Interviewer: The target is a MoaD/ThiS family protein from Verrucomicrobiales: MPTIAFSKNIRTHVDVDRTAVAGKTVREALDSVLETQPKLGSYLLDDAGGVRKHVAIFINGESIRDREKLSDAVAESDEIFVMQALSGG

The starting nanobody, numbered sequentially, is: QVQLVESGGGLVQAGGSLRLSCAASGATGSLINITWFRQAPGKEREFVAAVNLRTGSTTYLPSVKGRFTISRDNAKNTVYLQMSSLKPEDTAVYYCGGLGASSSSKGELKLYWGQGTQVTVSS

Designer: All structures and binding effects here are model predictions, and experiments might show otherwise.

Interviewer: Does N52E+L99N+L111I weaken or strengthen binding?

Designer: Neither; predicted binding is steady. In CDR2, E52 settles against target G61 and E62. In CDR3, N99 keeps target F81 but loses F58, while I111 meets target M83 as leucine did. The starting design remains the current lead.

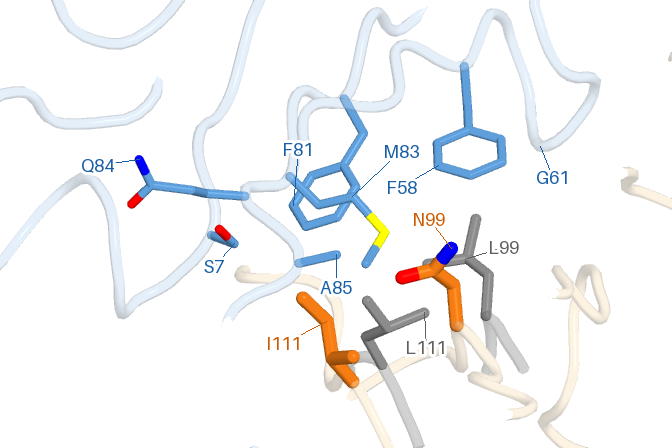
L99N and L111I near target F58, F81 and M83, with old side chains gray, new ones orange and target residues blue. Dashes in these pictures mark polar contacts in a single prediction; only those that persist from model to model count as bonds in the text.

Interviewer: Is the interaction likely to be reinforced by L99V?

Designer: No, likely left as is. The shorter valine keeps target F58 and gives up F81, so touching both rings seems unnecessary.

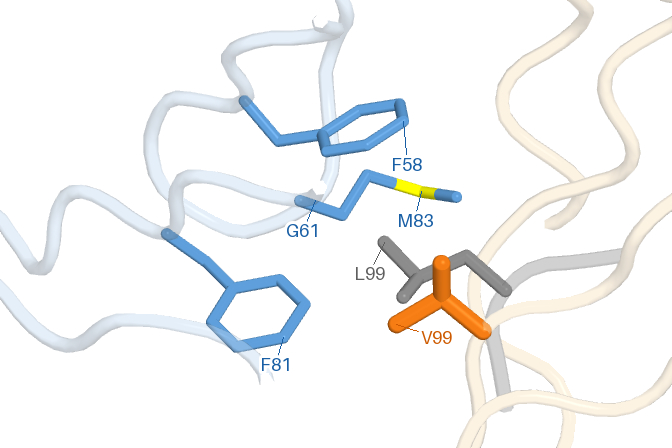
L99V beside target F58 and F81.

Interviewer: Consider L111E. Does it raise, lower or preserve binding?

Designer: It raises predicted binding greatly, and this variant becomes the current lead. Leucine only leaned on target M83. Glutamate keeps that contact and hydrogen-bonds to target S7 and the backbone of K8, N9 and Q84. Its carboxylate probably suits the backbone NH groups where a short helix begins.

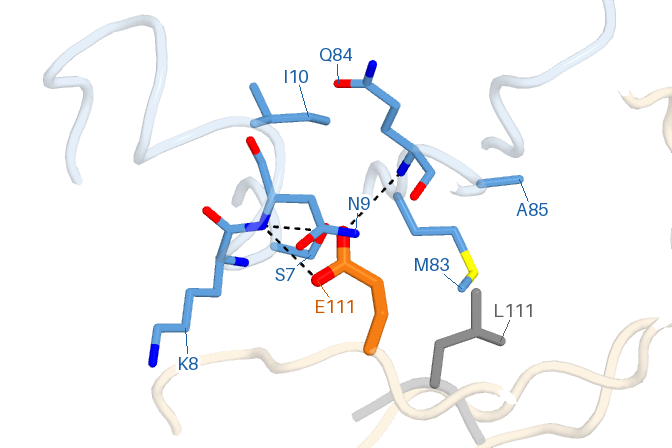
L111E among target S7, K8, N9, M83 and Q84.

Interviewer: Suppose S57N+L109Y+E111Y were introduced. What would happen?

Designer: Probably little change, so the current lead stays. N57 in CDR2 keeps the hydrogen bond to target E62. Y111 loses the glutamate's bonds, while Y109 in CDR3 trades contacts around target K8 for a hydrogen bond to E79. The pose shifts, and new contacts may offset the losses.

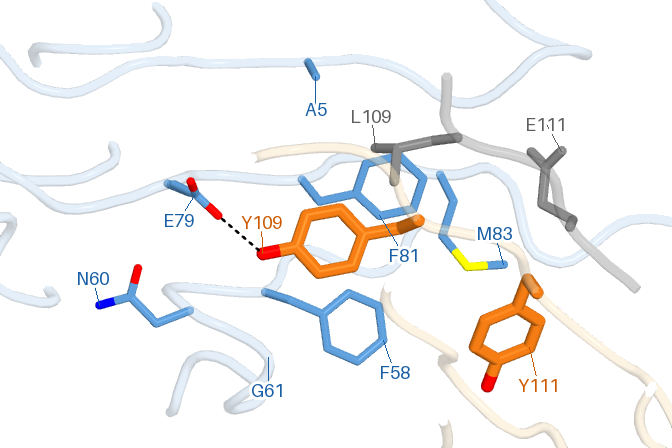
L109Y and E111Y near target E79, F81 and M83.

Interviewer: Classify binding with N33M as increased, decreased or unchanged.

Designer: Sharply decreased, in the prediction. N33 in CDR1 rests against target F58 and hydrogen-bonds to the backbone of G61. Methionine touches both but cannot make that bond, which probably explains the loss.

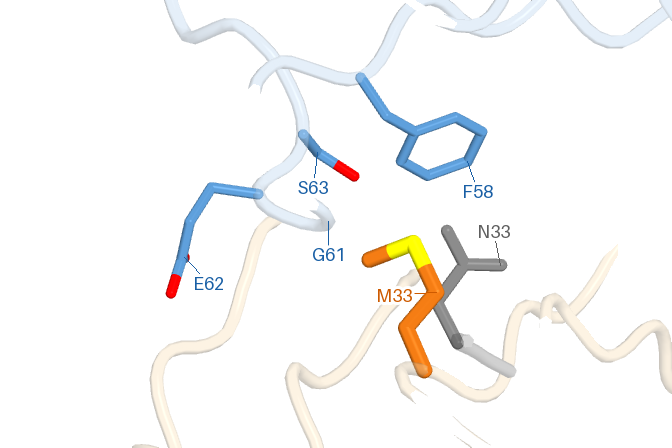
N33M beside target F58 and G61.

Interviewer: Does R54K+T59K+L99V weaken or strengthen binding?

Designer: Neither, by prediction. In CDR2, R54 only grazed target N60 and K54 finds no lasting partner, while K59 adds a hydrogen bond to the backbone of target R65. V99 loses target M83. The current lead stands.

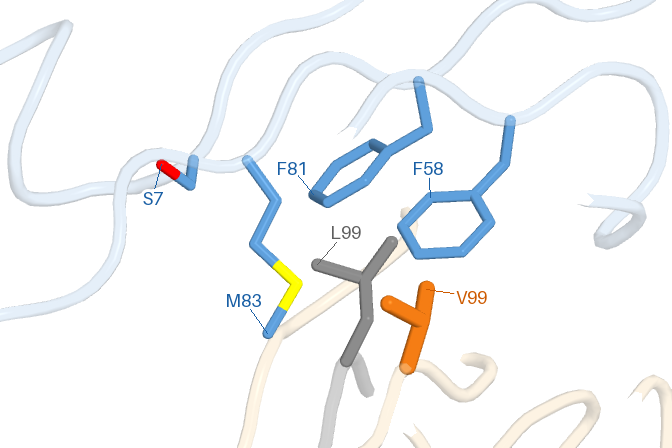
L99V near target F58, F81 and M83.

Interviewer: Is N33F likely to reinforce the interaction?

Designer: No, it is likely undermined. The ring touches target F58, G61 and M83, but the hydrogen bond to G61 goes again. Extra hydrophobic contact apparently cannot replace it.

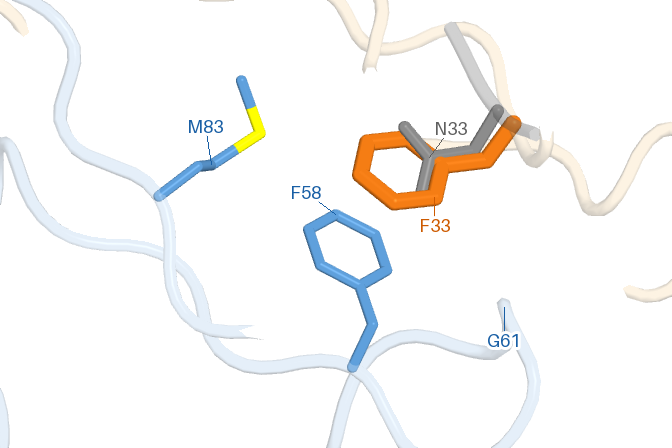
N33F with target F58, G61 and M83.

Interviewer: Consider R54Y. Is binding raised, lowered or preserved?

Designer: Preserved, as modelled. Tyrosine makes no lasting contact where arginine hardly made any. Nearby, the hydrogen bond to target E62 passes from binder S57 to T55.

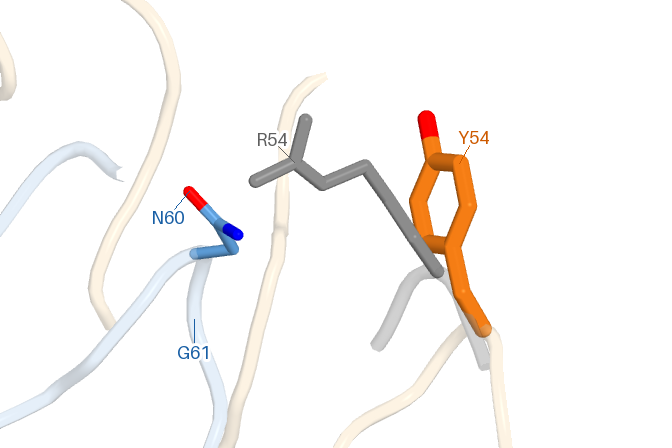
R54Y near target N60 and G61.

Interviewer: Suppose we introduce E111G?

Designer: Binding would probably weaken greatly. Glycine loses the hydrogen bonds to target S7, K8, N9 and Q84, and scarcely reaches M83. Unlike the earlier tyrosine, it leaves no side chain to cover that methionine, and it may also loosen CDR3.

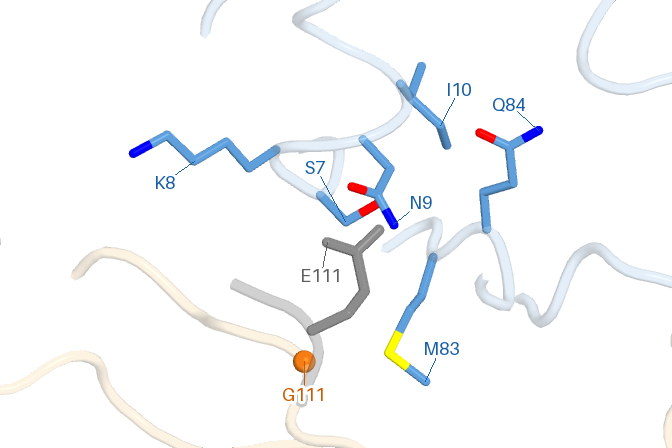
E111G near target S7, K8, N9, M83 and Q84.

Interviewer: How would you classify I32V?

Designer: Predicted binding is unchanged. This CDR1 residue loses target F81 and only brushes G61, suggesting that its contact with the ring contributes little.

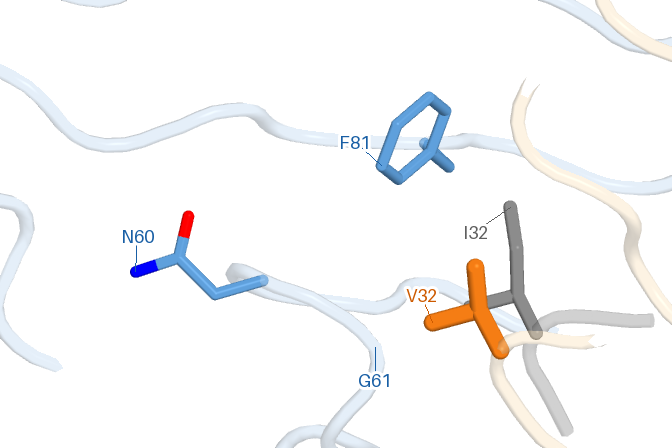
I32V near target G61 and F81.

Interviewer: Does N52R weaken or strengthen binding?

Designer: It strengthens predicted binding and gives us a new current lead. Arginine retains the hydrogen bond to the backbone of target N60 and the contact with G61, and also reaches E62. A positive charge plausibly suits that acidic neighbor, though no salt bridge appears.

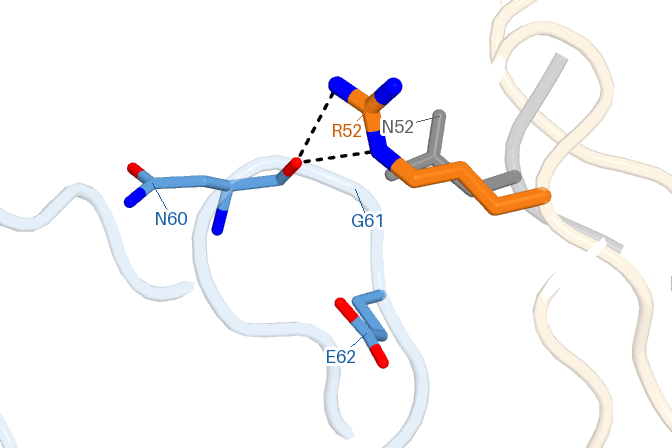
N52R against target N60, G61 and E62.

Interviewer: Is N33M likely to reinforce this lead's interaction?

Designer: No, likely undermined severely. The variant has no reliably predicted binding arrangement, so there are no new contacts to interpret. The result fits a continuing need for asparagine's bond to target G61.

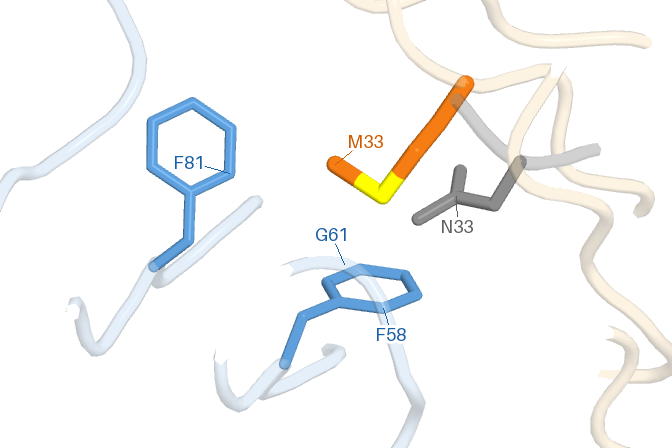
N33M with target F58, G61 and F81.

Interviewer: Consider K110E. What does it do to binding?

Designer: It preserves predicted binding. This CDR3 lysine had no stable partner, and glutamate forms a salt bridge with target K8. Exposed charge pairs often gain little over contact with water, which may apply here. The current lead keeps its lysine.

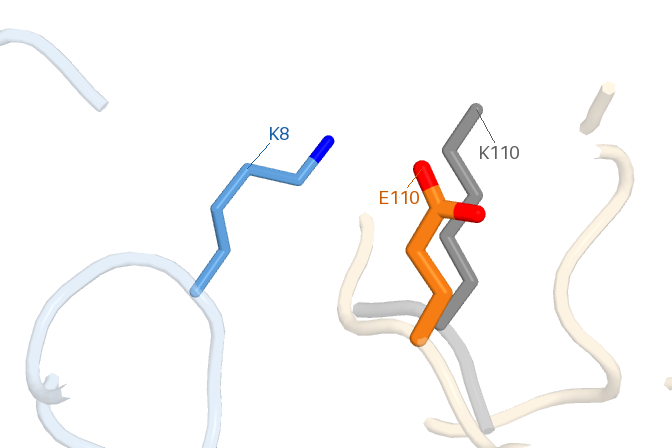
K110E beside target K8.

Interviewer: Suppose R52E+T58F+L109M were introduced?

Designer: Binding would probably fall steeply. Binder E52 loses the bond to target N60 and puts negative charge beside E62. Binder position 58 loses its backbone hydrogen bond to target R65, while M109 keeps target F81. Glutamate at 52 was tolerated earlier, replacing asparagine in a different combination, so it cannot take the blame alone.

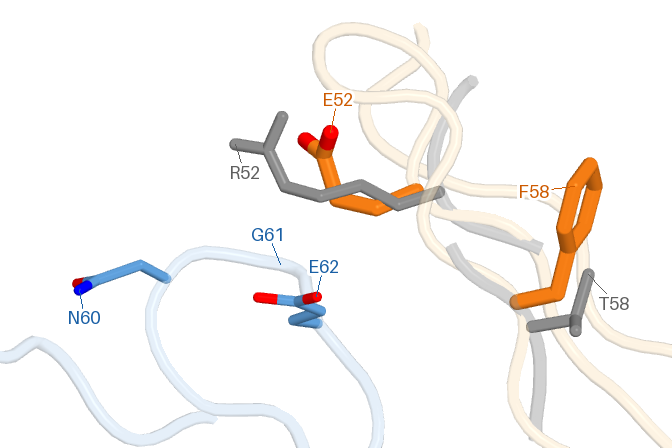
R52E and T58F, with target N60, G61 and E62.

Interviewer: Classify the effect of I32L+T55S+A101R.

Designer: Predicted binding is increased, and this variant becomes the current lead. L32 touches target G61 as isoleucine did, and position 55 in CDR2 stays off the target. In CDR3, R101 forms a salt bridge with target E79, where alanine had no contact. That is a plausible contributor, but no variant isolates it.

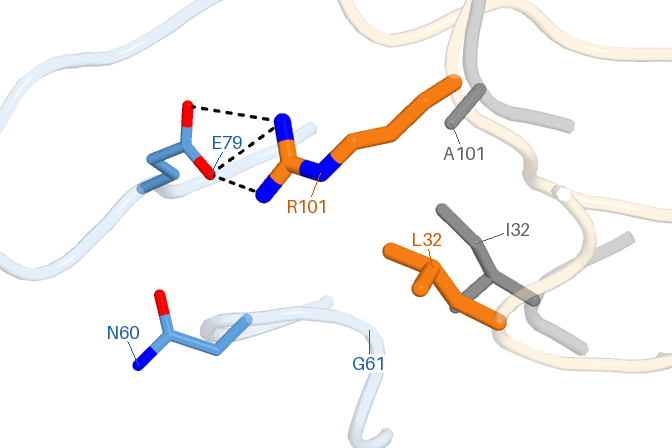
I32L and A101R near target N60, G61 and E79.

Interviewer: Does N33G+S57E+R101L weaken or strengthen binding?

Designer: It weakens predicted binding greatly. G33 loses target F58 and the bond to G61, and L101 loses the salt bridge to target E79. E57 trades hydrogen bonds to target E62 and R65 for a salt bridge with R65. The decline fits the other substitutions at 33, though any of these could contribute.

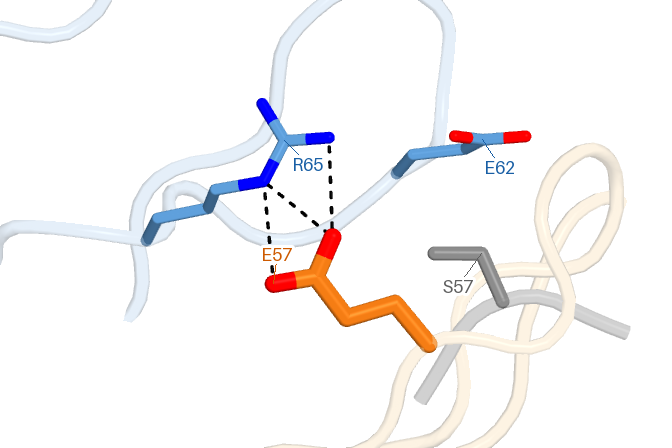
S57E beside target E62 and R65.

Interviewer: Is K110E likely to reinforce the interaction on this background?

Designer: No, likely left as is. The glutamate now only skims target K8, so the earlier salt bridge seems unreliable.

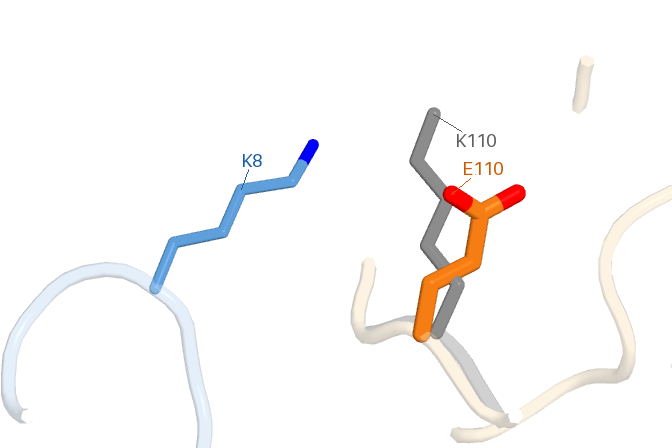
K110E near target K8.

Interviewer: Consider S30T+S105P+K110E. Does it raise, lower or preserve binding?

Designer: It preserves predicted binding, so the current lead stays. Neither position 30 in CDR1 nor 105 and 110 in CDR3 hold on to the target, before or after.

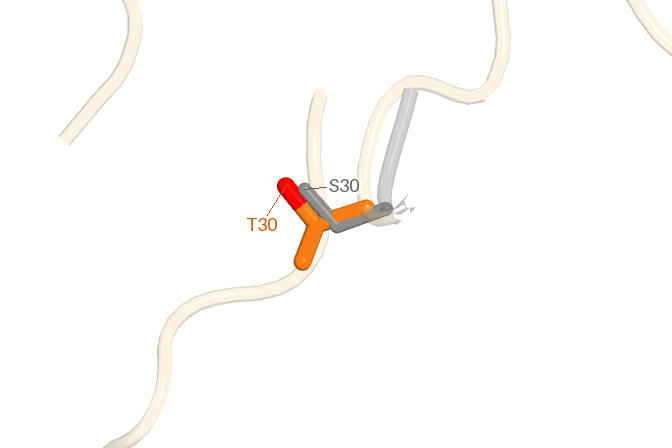
S30T, with no target residue close enough to draw.

Interviewer: Which design comes out best overall?

Designer: The one carrying I32L+N52R+T55S+A101R+L111E, with a confidently modelled interface and much better predicted binding than the start.

Its sequence is: QVQLVESGGGLVQAGGSLRLSCAASGATGSLLNITWFRQAPGKEREFVAAVRLRSGSTTYLPSVKGRFTISRDNAKNTVYLQMSSLKPEDTAVYYCGGLGRSSSSKGELKEYWGQGTQVTVSS

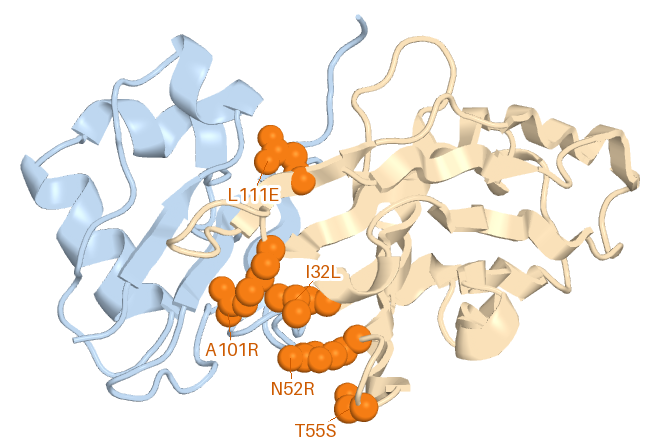
The final complex, with the target pale blue, the binder pale orange and side chains that differ from the start as orange spheres.

Interviewer: What does this target want from a binder?

Designer: The predictions favor polar side chains that meet its exposed backbone: asparagine at binder 33 for target G61, arginine at 52 for N60 and nearby E62, and glutamate at 111 for S7 and K8, although that glutamate keeps fewer hydrogen bonds in the final model. Arginine at 101, opposite target E79, may help too.

Binder L99 and L109 cover the hydrophobic patch of target F58, F81 and M83, with some tolerance for substitution, and S57 bonds to target E62 and R65. Binder framework residues F37, E44 through F47, and W113 hold the region around target R52 to H54, A85 and L86, but were never varied.

The predictions argue against hydrophobic replacements at binder 33, glycine at 111, and combinations that strip away backbone hydrogen bonds. Changes at loosely engaged positions such as 54 and 110 offer little.